Q: The target is GTP cyclohydrolase from Oxalobacteraceae: MFIISFTYTKSASEIDPLLTAHRQYLQEHFASGSFVMSGRKVPRNGGIILVDAMERADVEAIMQEDPYFIGDVATYEITEFVPSMTAEILSSFQPVKQN

The starting binder is a nanobody, numbered sequentially: QVQLVESGGGLVQAGGSLRLSCAASGRTYIIYAMGWFRQAPGKEREFVAAIKLSRGNTYYADSVKGRFTISRDNAKNTVYLQMNSLKPEDTAVYYCAAGRINRYGTIDESEVNYWGQGTQVTVSS

Predicted starting complex, target first:
Amino acid sequence: MFIISFTYTKSASEIDPLLTAHRQYLQEHFASGSFVMSGRKVPRNGGIILVDAMERADVEAIMQEDPYFIGDVATYEITEFVPSMTAEILSSFQPVKQN
Amino acid sequence: QVQLVESGGGLVQAGGSLRLSCAASGRTYIIYAMGWFRQAPGKEREFVAAIKLSRGNTYYADSVKGRFTISRDNAKNTVYLQMNSLKPEDTAVYYCAAGRINRYGTIDESEVNYWGQGTQVTVSS
Repeated sequence: MFIISFTYTKSASEIDPLLTAHRQYLQEHFASGSFVMSGRKVPRNGGIILVDAMERADVEAIMQEDPYFIGDVATYEITEFVPSMTAEILSSFQPVKQN
Repeated sequence: QVQLVESGGGLVQAGGSLRLSCAASGRTYIIYAMGWFRQAPGKEREFVAAIKLSRGNTYYADSVKGRFTISRDNAKNTVYLQMNSLKPEDTAVYYCAAGRINRYGTIDESEVNYWGQGTQVTVSS
């Protein structure tokens, strides 16, 4: 699984016009199932997206579709992790086979 | 855009086997899960099987458990449905579908993002 962490580099006046398109982008990937969760950072300087995808290159391609990425209003970091332990409601994200 | 193309349908005798394939092309990196639905004449389309592409979790309708096996080849962006011990009641048009897995372990038909055109499977007695 992957975490996208983005941090704003522009002012609210430059980010706010992109908000509707950014929310539509999020909705597309929630509907497909690739996005599991998203939320704002505390303090409010960006956002976090939890992503379930095959490999990092897929996540990079999805990230590059973000209107915030296209509009160059944030910097992006991708972290991969293996969800070896989960709460029961998230048990479907655990590895099927571990060799 | 994602395109799904099925192949491998045909006529087979009861007790026989078929292997269906579904190849995905286009924006394949956005696909979470792929699976199969089927529609028999005069019946509603029903879920058959699905596989989660990232982890390989498999899901089956009760009517096909133990007889059908879904698998994937990530290098080819292709999923397969191995259908064994076929029965006349398995006769249907089989549709490839792409979408998300719900909490019941199925793809909800109303939430399918992409459909194939279908391939006919006919099981004779």

A: All structures and binding outcomes here are computed predictions, not measurements.

Q: In the binder, Y32 in CDR1 rests against target G33 and D52, hydrogen-bonding to the latter, while N57 in CDR2 grazes target S92 and V96. Does Y32S+N57Q make a better or worse binder?

A: A better one, by prediction, and it becomes the running best. Binder S32 keeps the G33 contact and hydrogen-bonds to the backbone of target S32. The longer Q57 bonds to the target backbone at S92 and Q94 and rests on V96. Either substitution could be responsible.

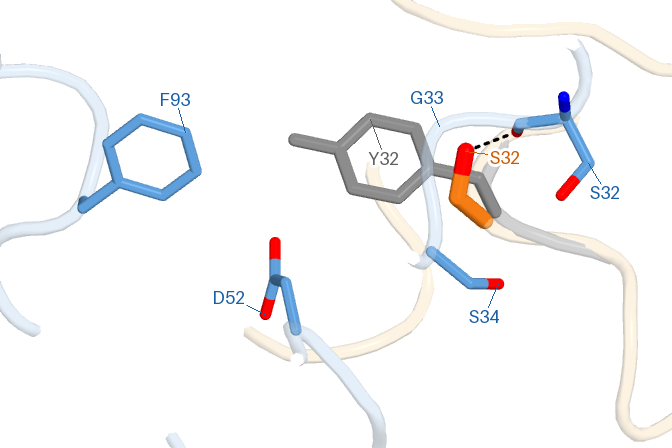
Y32S near target S32, G33 and D52, with the old side chain gray, the new one orange and target residues blue. These views use one predicted model apiece and draw its polar contacts as dashes; the discussion ignores those that don't recur across predictions.

Q: Binder R100 in CDR3 lies against target G33. What is predicted for R100W?

A: Decline, and a steep one. No reliable binding pose emerges. A rigid indole may not fit where flexible arginine does.

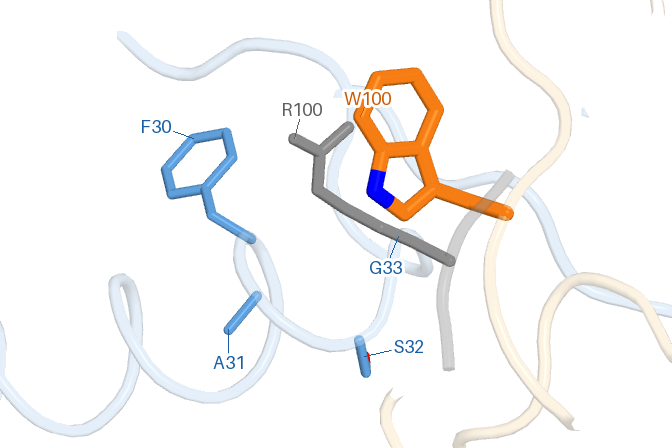
R100W beside target A31, S32 and G33.

Q: Binder S32 contacts target S32 and G33. Binder R55 in CDR2 forms a salt bridge with target D52, and both touches F93 and bonds to its backbone. Is S32N+R55V worth synthesizing for tighter binding?

A: No, it is predicted to bind worse. N32 shifts its hydrogen bond to the backbone of target D52, V55 finds no lasting partner, and Q57 loses both backbone bonds. Valine may be too short, though the substitutions cannot be judged separately.

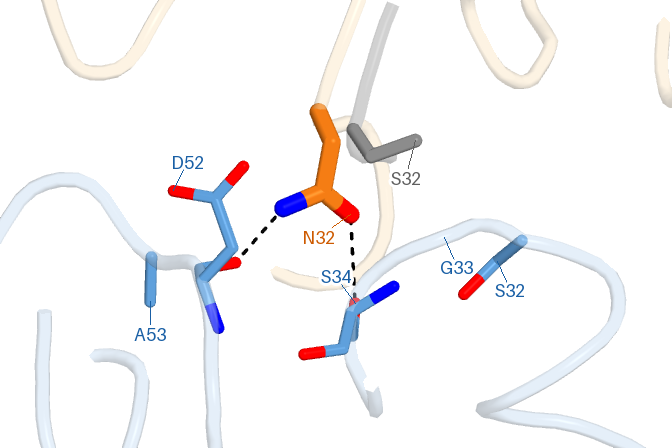
S32N near target S32, G33 and D52.

Q: Binder K52 in CDR2 makes a salt bridge with target D52. Verdict on K52Q?

A: Neutral in the predictions, so lysine stays. Q52 hydrogen-bonds to D52, binder R55 moves its backbone bond from target F93 to S92, and Q57 loses its own. This salt bridge appears dispensable.

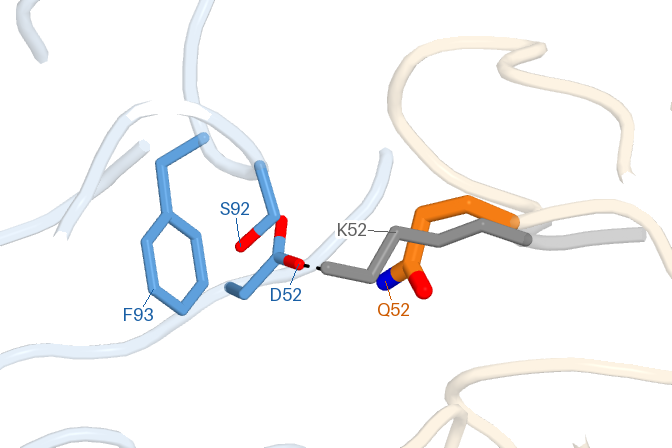
K52Q with target D52, S92 and F93.

Q: Is S32H, replacing the binder serine that contacts target S32 and G33, likely to be harmful?

A: Yes, binding is predicted to suffer. Histidine touches target G33 and hydrogen-bonds to D52, much as the starting tyrosine does, but the bond to target S32 goes, as does Q57's to target Q94. The ring may nudge the binder out of position.

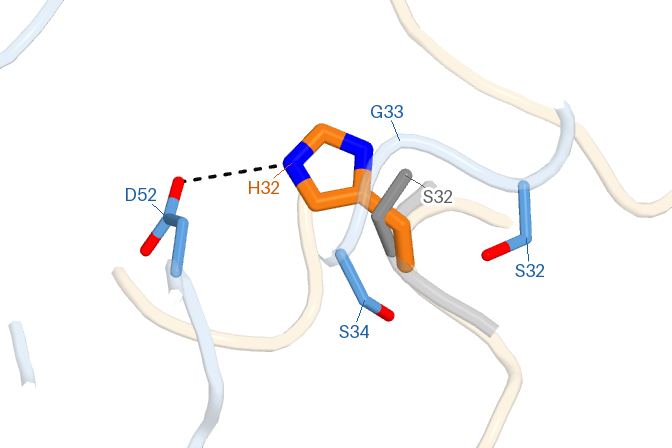
S32H near target S32, G33 and D52.

Q: Binder Q57 bonds to the backbone of target S92 and Q94 and touches V96. What consequence does changing it along with that same serine, as S32H+Q57N, have?

A: Predicted binding becomes weaker. H32 again contacts target G33 and D52, while the shorter N57 keeps only V96. Since S32H already hurts alone, the share of Q57N is unclear.

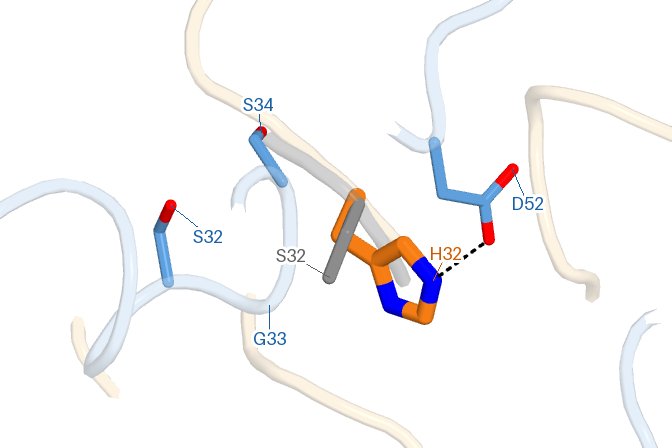
S32H, from S32H+Q57N, beside target G33 and D52.

Q: Binder G99 in CDR3 just brushes target S32. Is the binder better or worse with G99S?

A: Far worse, as modelled, with no dependable pose. There may be no room for a side chain, or the loop may need glycine's backbone freedom.

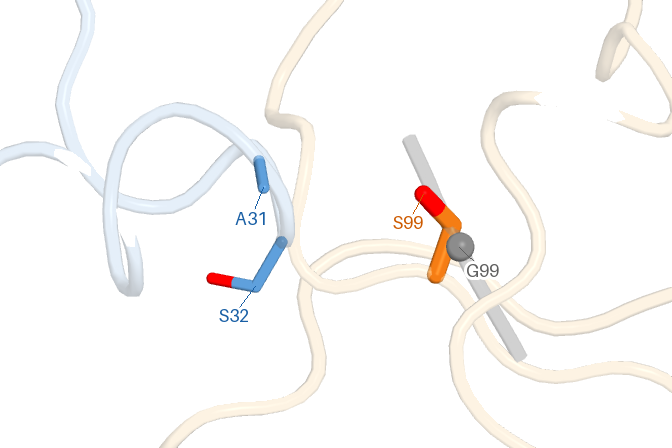
G99S laid onto the earlier design's pose, near target A31 and S32.

Q: Binder Y29 in CDR1 lies across target D58, A61, I62 and E65, hydrogen-bonding to E65. Binder L53 in CDR2 touches target M54. A verdict on Y29L+L53G?

A: Decline, predicted to be severe. The complex has no convincing arrangement. Losing the ring and hydroxyl on the target helix could explain it, but so could losing the greasy contact with M54.

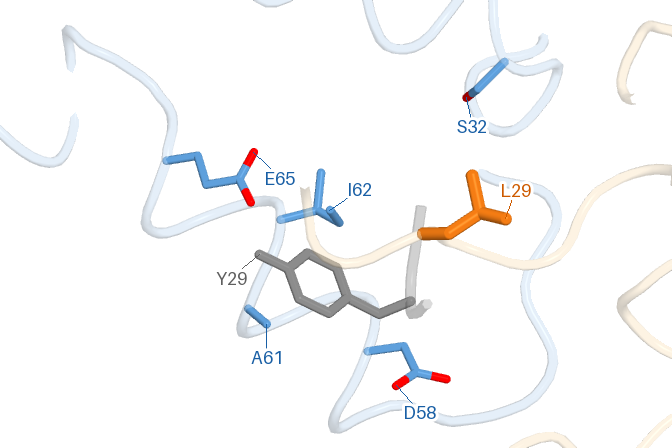
Y29L by target D58, A61, I62 and E65.

Q: Binder S54 in CDR2 hydrogen-bonds to target D52 and touches A53. Is S54A worth making?

A: Probably not; predicted binding looks unchanged, and serine stays. Alanine keeps the A53 contact, but the hydrogen bond disappears along with binder K52's salt bridge. Those links to target D52 apparently contribute little.

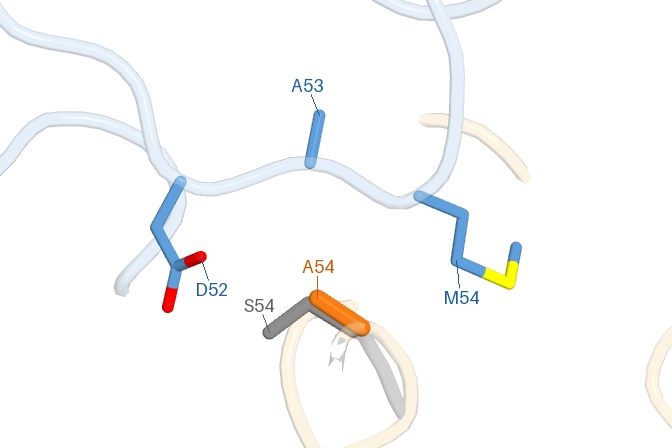
S54A near target D52, A53 and M54.

Q: What is the verdict on K52R, at the binder lysine paired with target D52?

A: Beneficial, by prediction, making it the running best. Arginine retains the salt bridge, hydrogen-bonds to both the backbone and side chain of target S92, and lies against S92 and F93. Its broad guanidinium group seems to span both sites, outweighing the loss of backbone bonds from R55 to target F93 and Q57 to target S92.

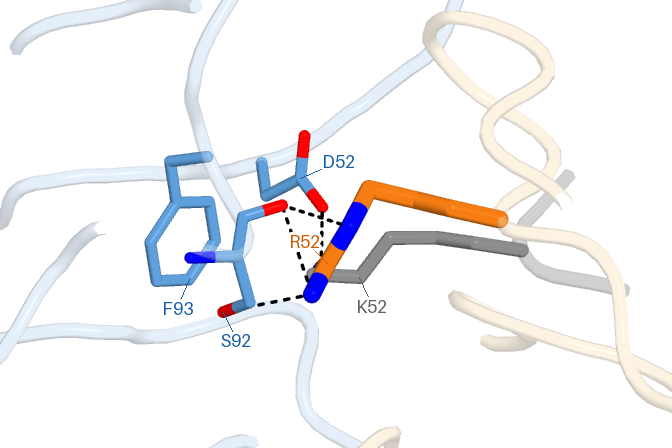
K52R with target D52, S92 and F93.

Q: Is S32Y, returning tyrosine where the binder's serine meets target S32 and G33, likely to be harmful?

A: Yes, the predicted harm is large. Tyrosine rests on target G33 and D52 without hydrogen-bonding, while binder R52 loses its bond to the target S92 side chain and R100 leaves G33. Its bulk probably displaces neighboring contacts, suggesting that serine contributes to the earlier gain from Y32S+N57Q.

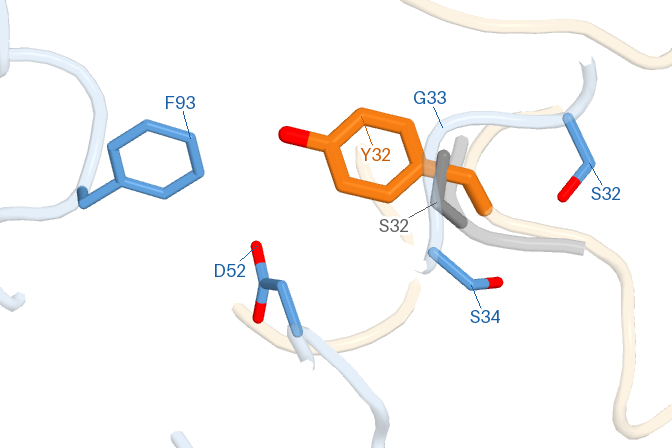
S32Y near target G33, D52 and F93.

Q: Binder Y29 sits on the target helix from D58 to E65. Binder I30 touches target H29 and bonds through its backbone to target S32 and S34. What consequence does Y29H+I30R have?

A: Predicted binding becomes much weaker, and no trustworthy pose remains. Histidine may cover the helix poorly, or arginine may disrupt isoleucine's snug fit; the pair leaves this unresolved.

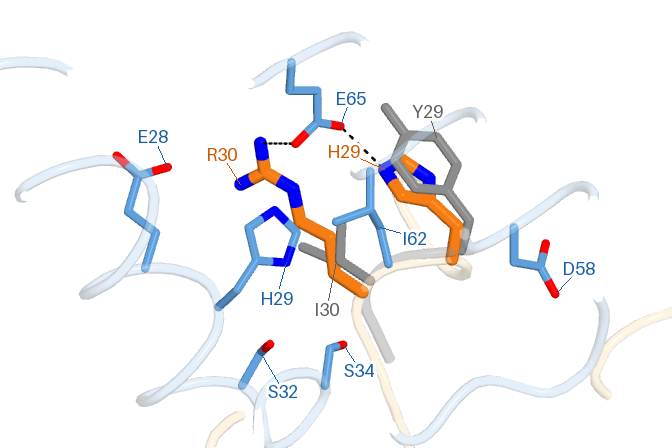
Y29H+I30R near target H29, S32, I62 and E65.

Q: Does S32K, at the binder serine next to target S32 and G33, make a better or worse binder?

A: A much worse one in the model, lacking a credible pose. Although acidic target D52 is nearby, lysine is probably too long for a spot where asparagine, histidine and tyrosine also fare poorly.

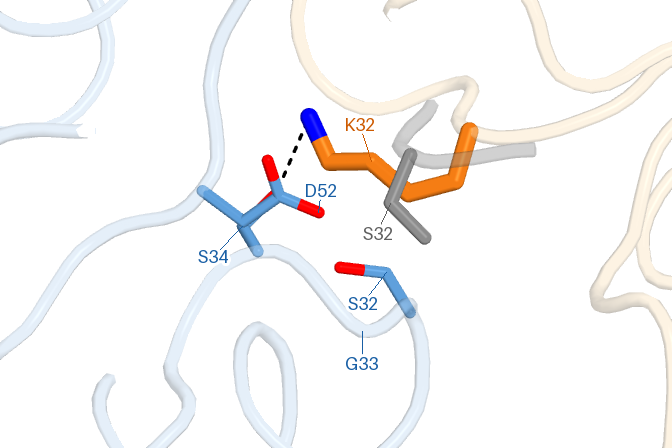
S32K beside target S32, G33 and D52.

Q: In the running best, binder R55 now just rests on target P95. Describe the predicted effect of R55Y.

A: Improvement, and it becomes the running best. Tyrosine lies against target P83 and P95 and hydrogen-bonds to the backbone of M1, while binder Q57 gains bonds to the target backbone at S92 and F93. Aromatic rings pair well with prolines, which likely makes this a better use of the position.

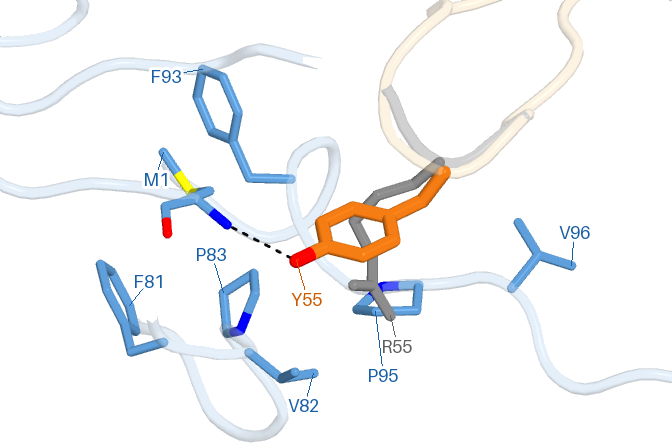
R55Y among target M1, P83 and P95.

Q: Binder G99 makes only glancing contact with target S32. Is G99Y worth synthesizing?

A: No, it is expected to bind far worse, and no pose is well supported. With serine also failing here, the site seems to require glycine's size or flexibility.

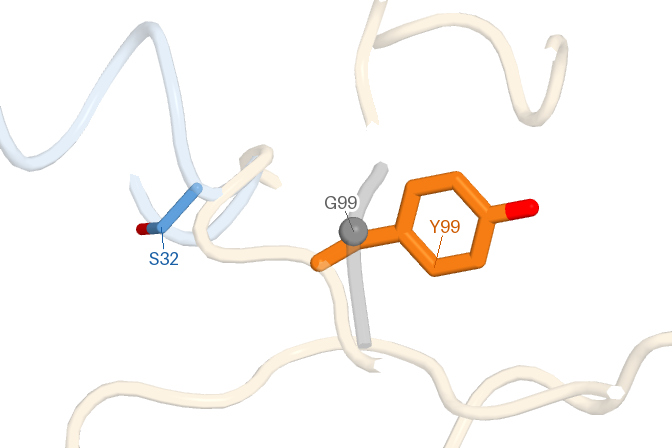
G99Y laid onto the earlier design's pose, next to target S32.

Q: Binder Q57 bonds to the backbone of target S92, F93 and Q94 and touches V96, while binder R100 lies on target G33. Verdict on Q57D+R100H?

A: Strongly detrimental, as computed, with the binder's placement uncertain. Aspartate is shorter and cannot donate hydrogen bonds as glutamine does, and histidine puts a ring where tryptophan also fails. Either could suffice.

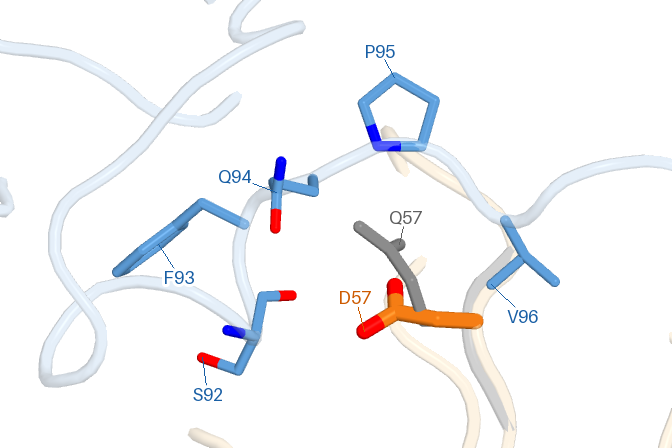
Q57D laid onto the earlier design's pose, by target S92, F93, Q94 and V96.

Q: Which candidate is best overall?

A: The one carrying Y32S+K52R+R55Y+N57Q, predicted to bind far better than the start, with a confidently modelled interface: QVQLVESGGGLVQAGGSLRLSCAASGRTYIISAMGWFRQAPGKEREFVAAIRLSYGQTYYADSVKGRFTISRDNAKNTVYLQMNSLKPEDTAVYYCAAGRINRYGTIDESEVNYWGQGTQVTVSS

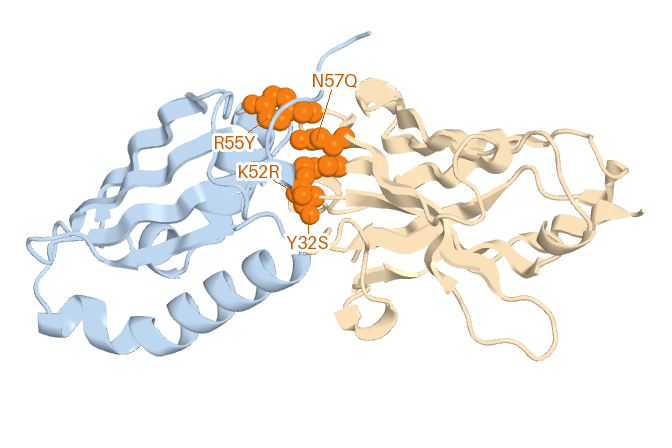
The whole final complex, with the target pale blue, the binder pale orange and side chains that differ from the start as orange spheres.

Q: What does this target want from a binder?

A: Around target S32 and G33, the predictions favor a close fit: serine at binder position 32, glycine at 99 and arginine at 100. Along target S92 to V96, they favor long hydrogen-bond donors, with arginine at binder 52 also reaching target D52 and glutamine at 57 following the backbone. Tyrosine at binder 55 suits target P83 and P95.

Binder Y29 and I30 rest on target helices and look worth keeping, though they change only in paired substitutions. Binder R27 forms salt bridges with target E28 and E65 but is untested. Binder 54 accepts serine or alanine.

The predictions disfavor bulk at binder 32, side chains at 99 and rings at 100. They also give little reason to chase bonds to target D52 alone, since some can be lost without apparent cost.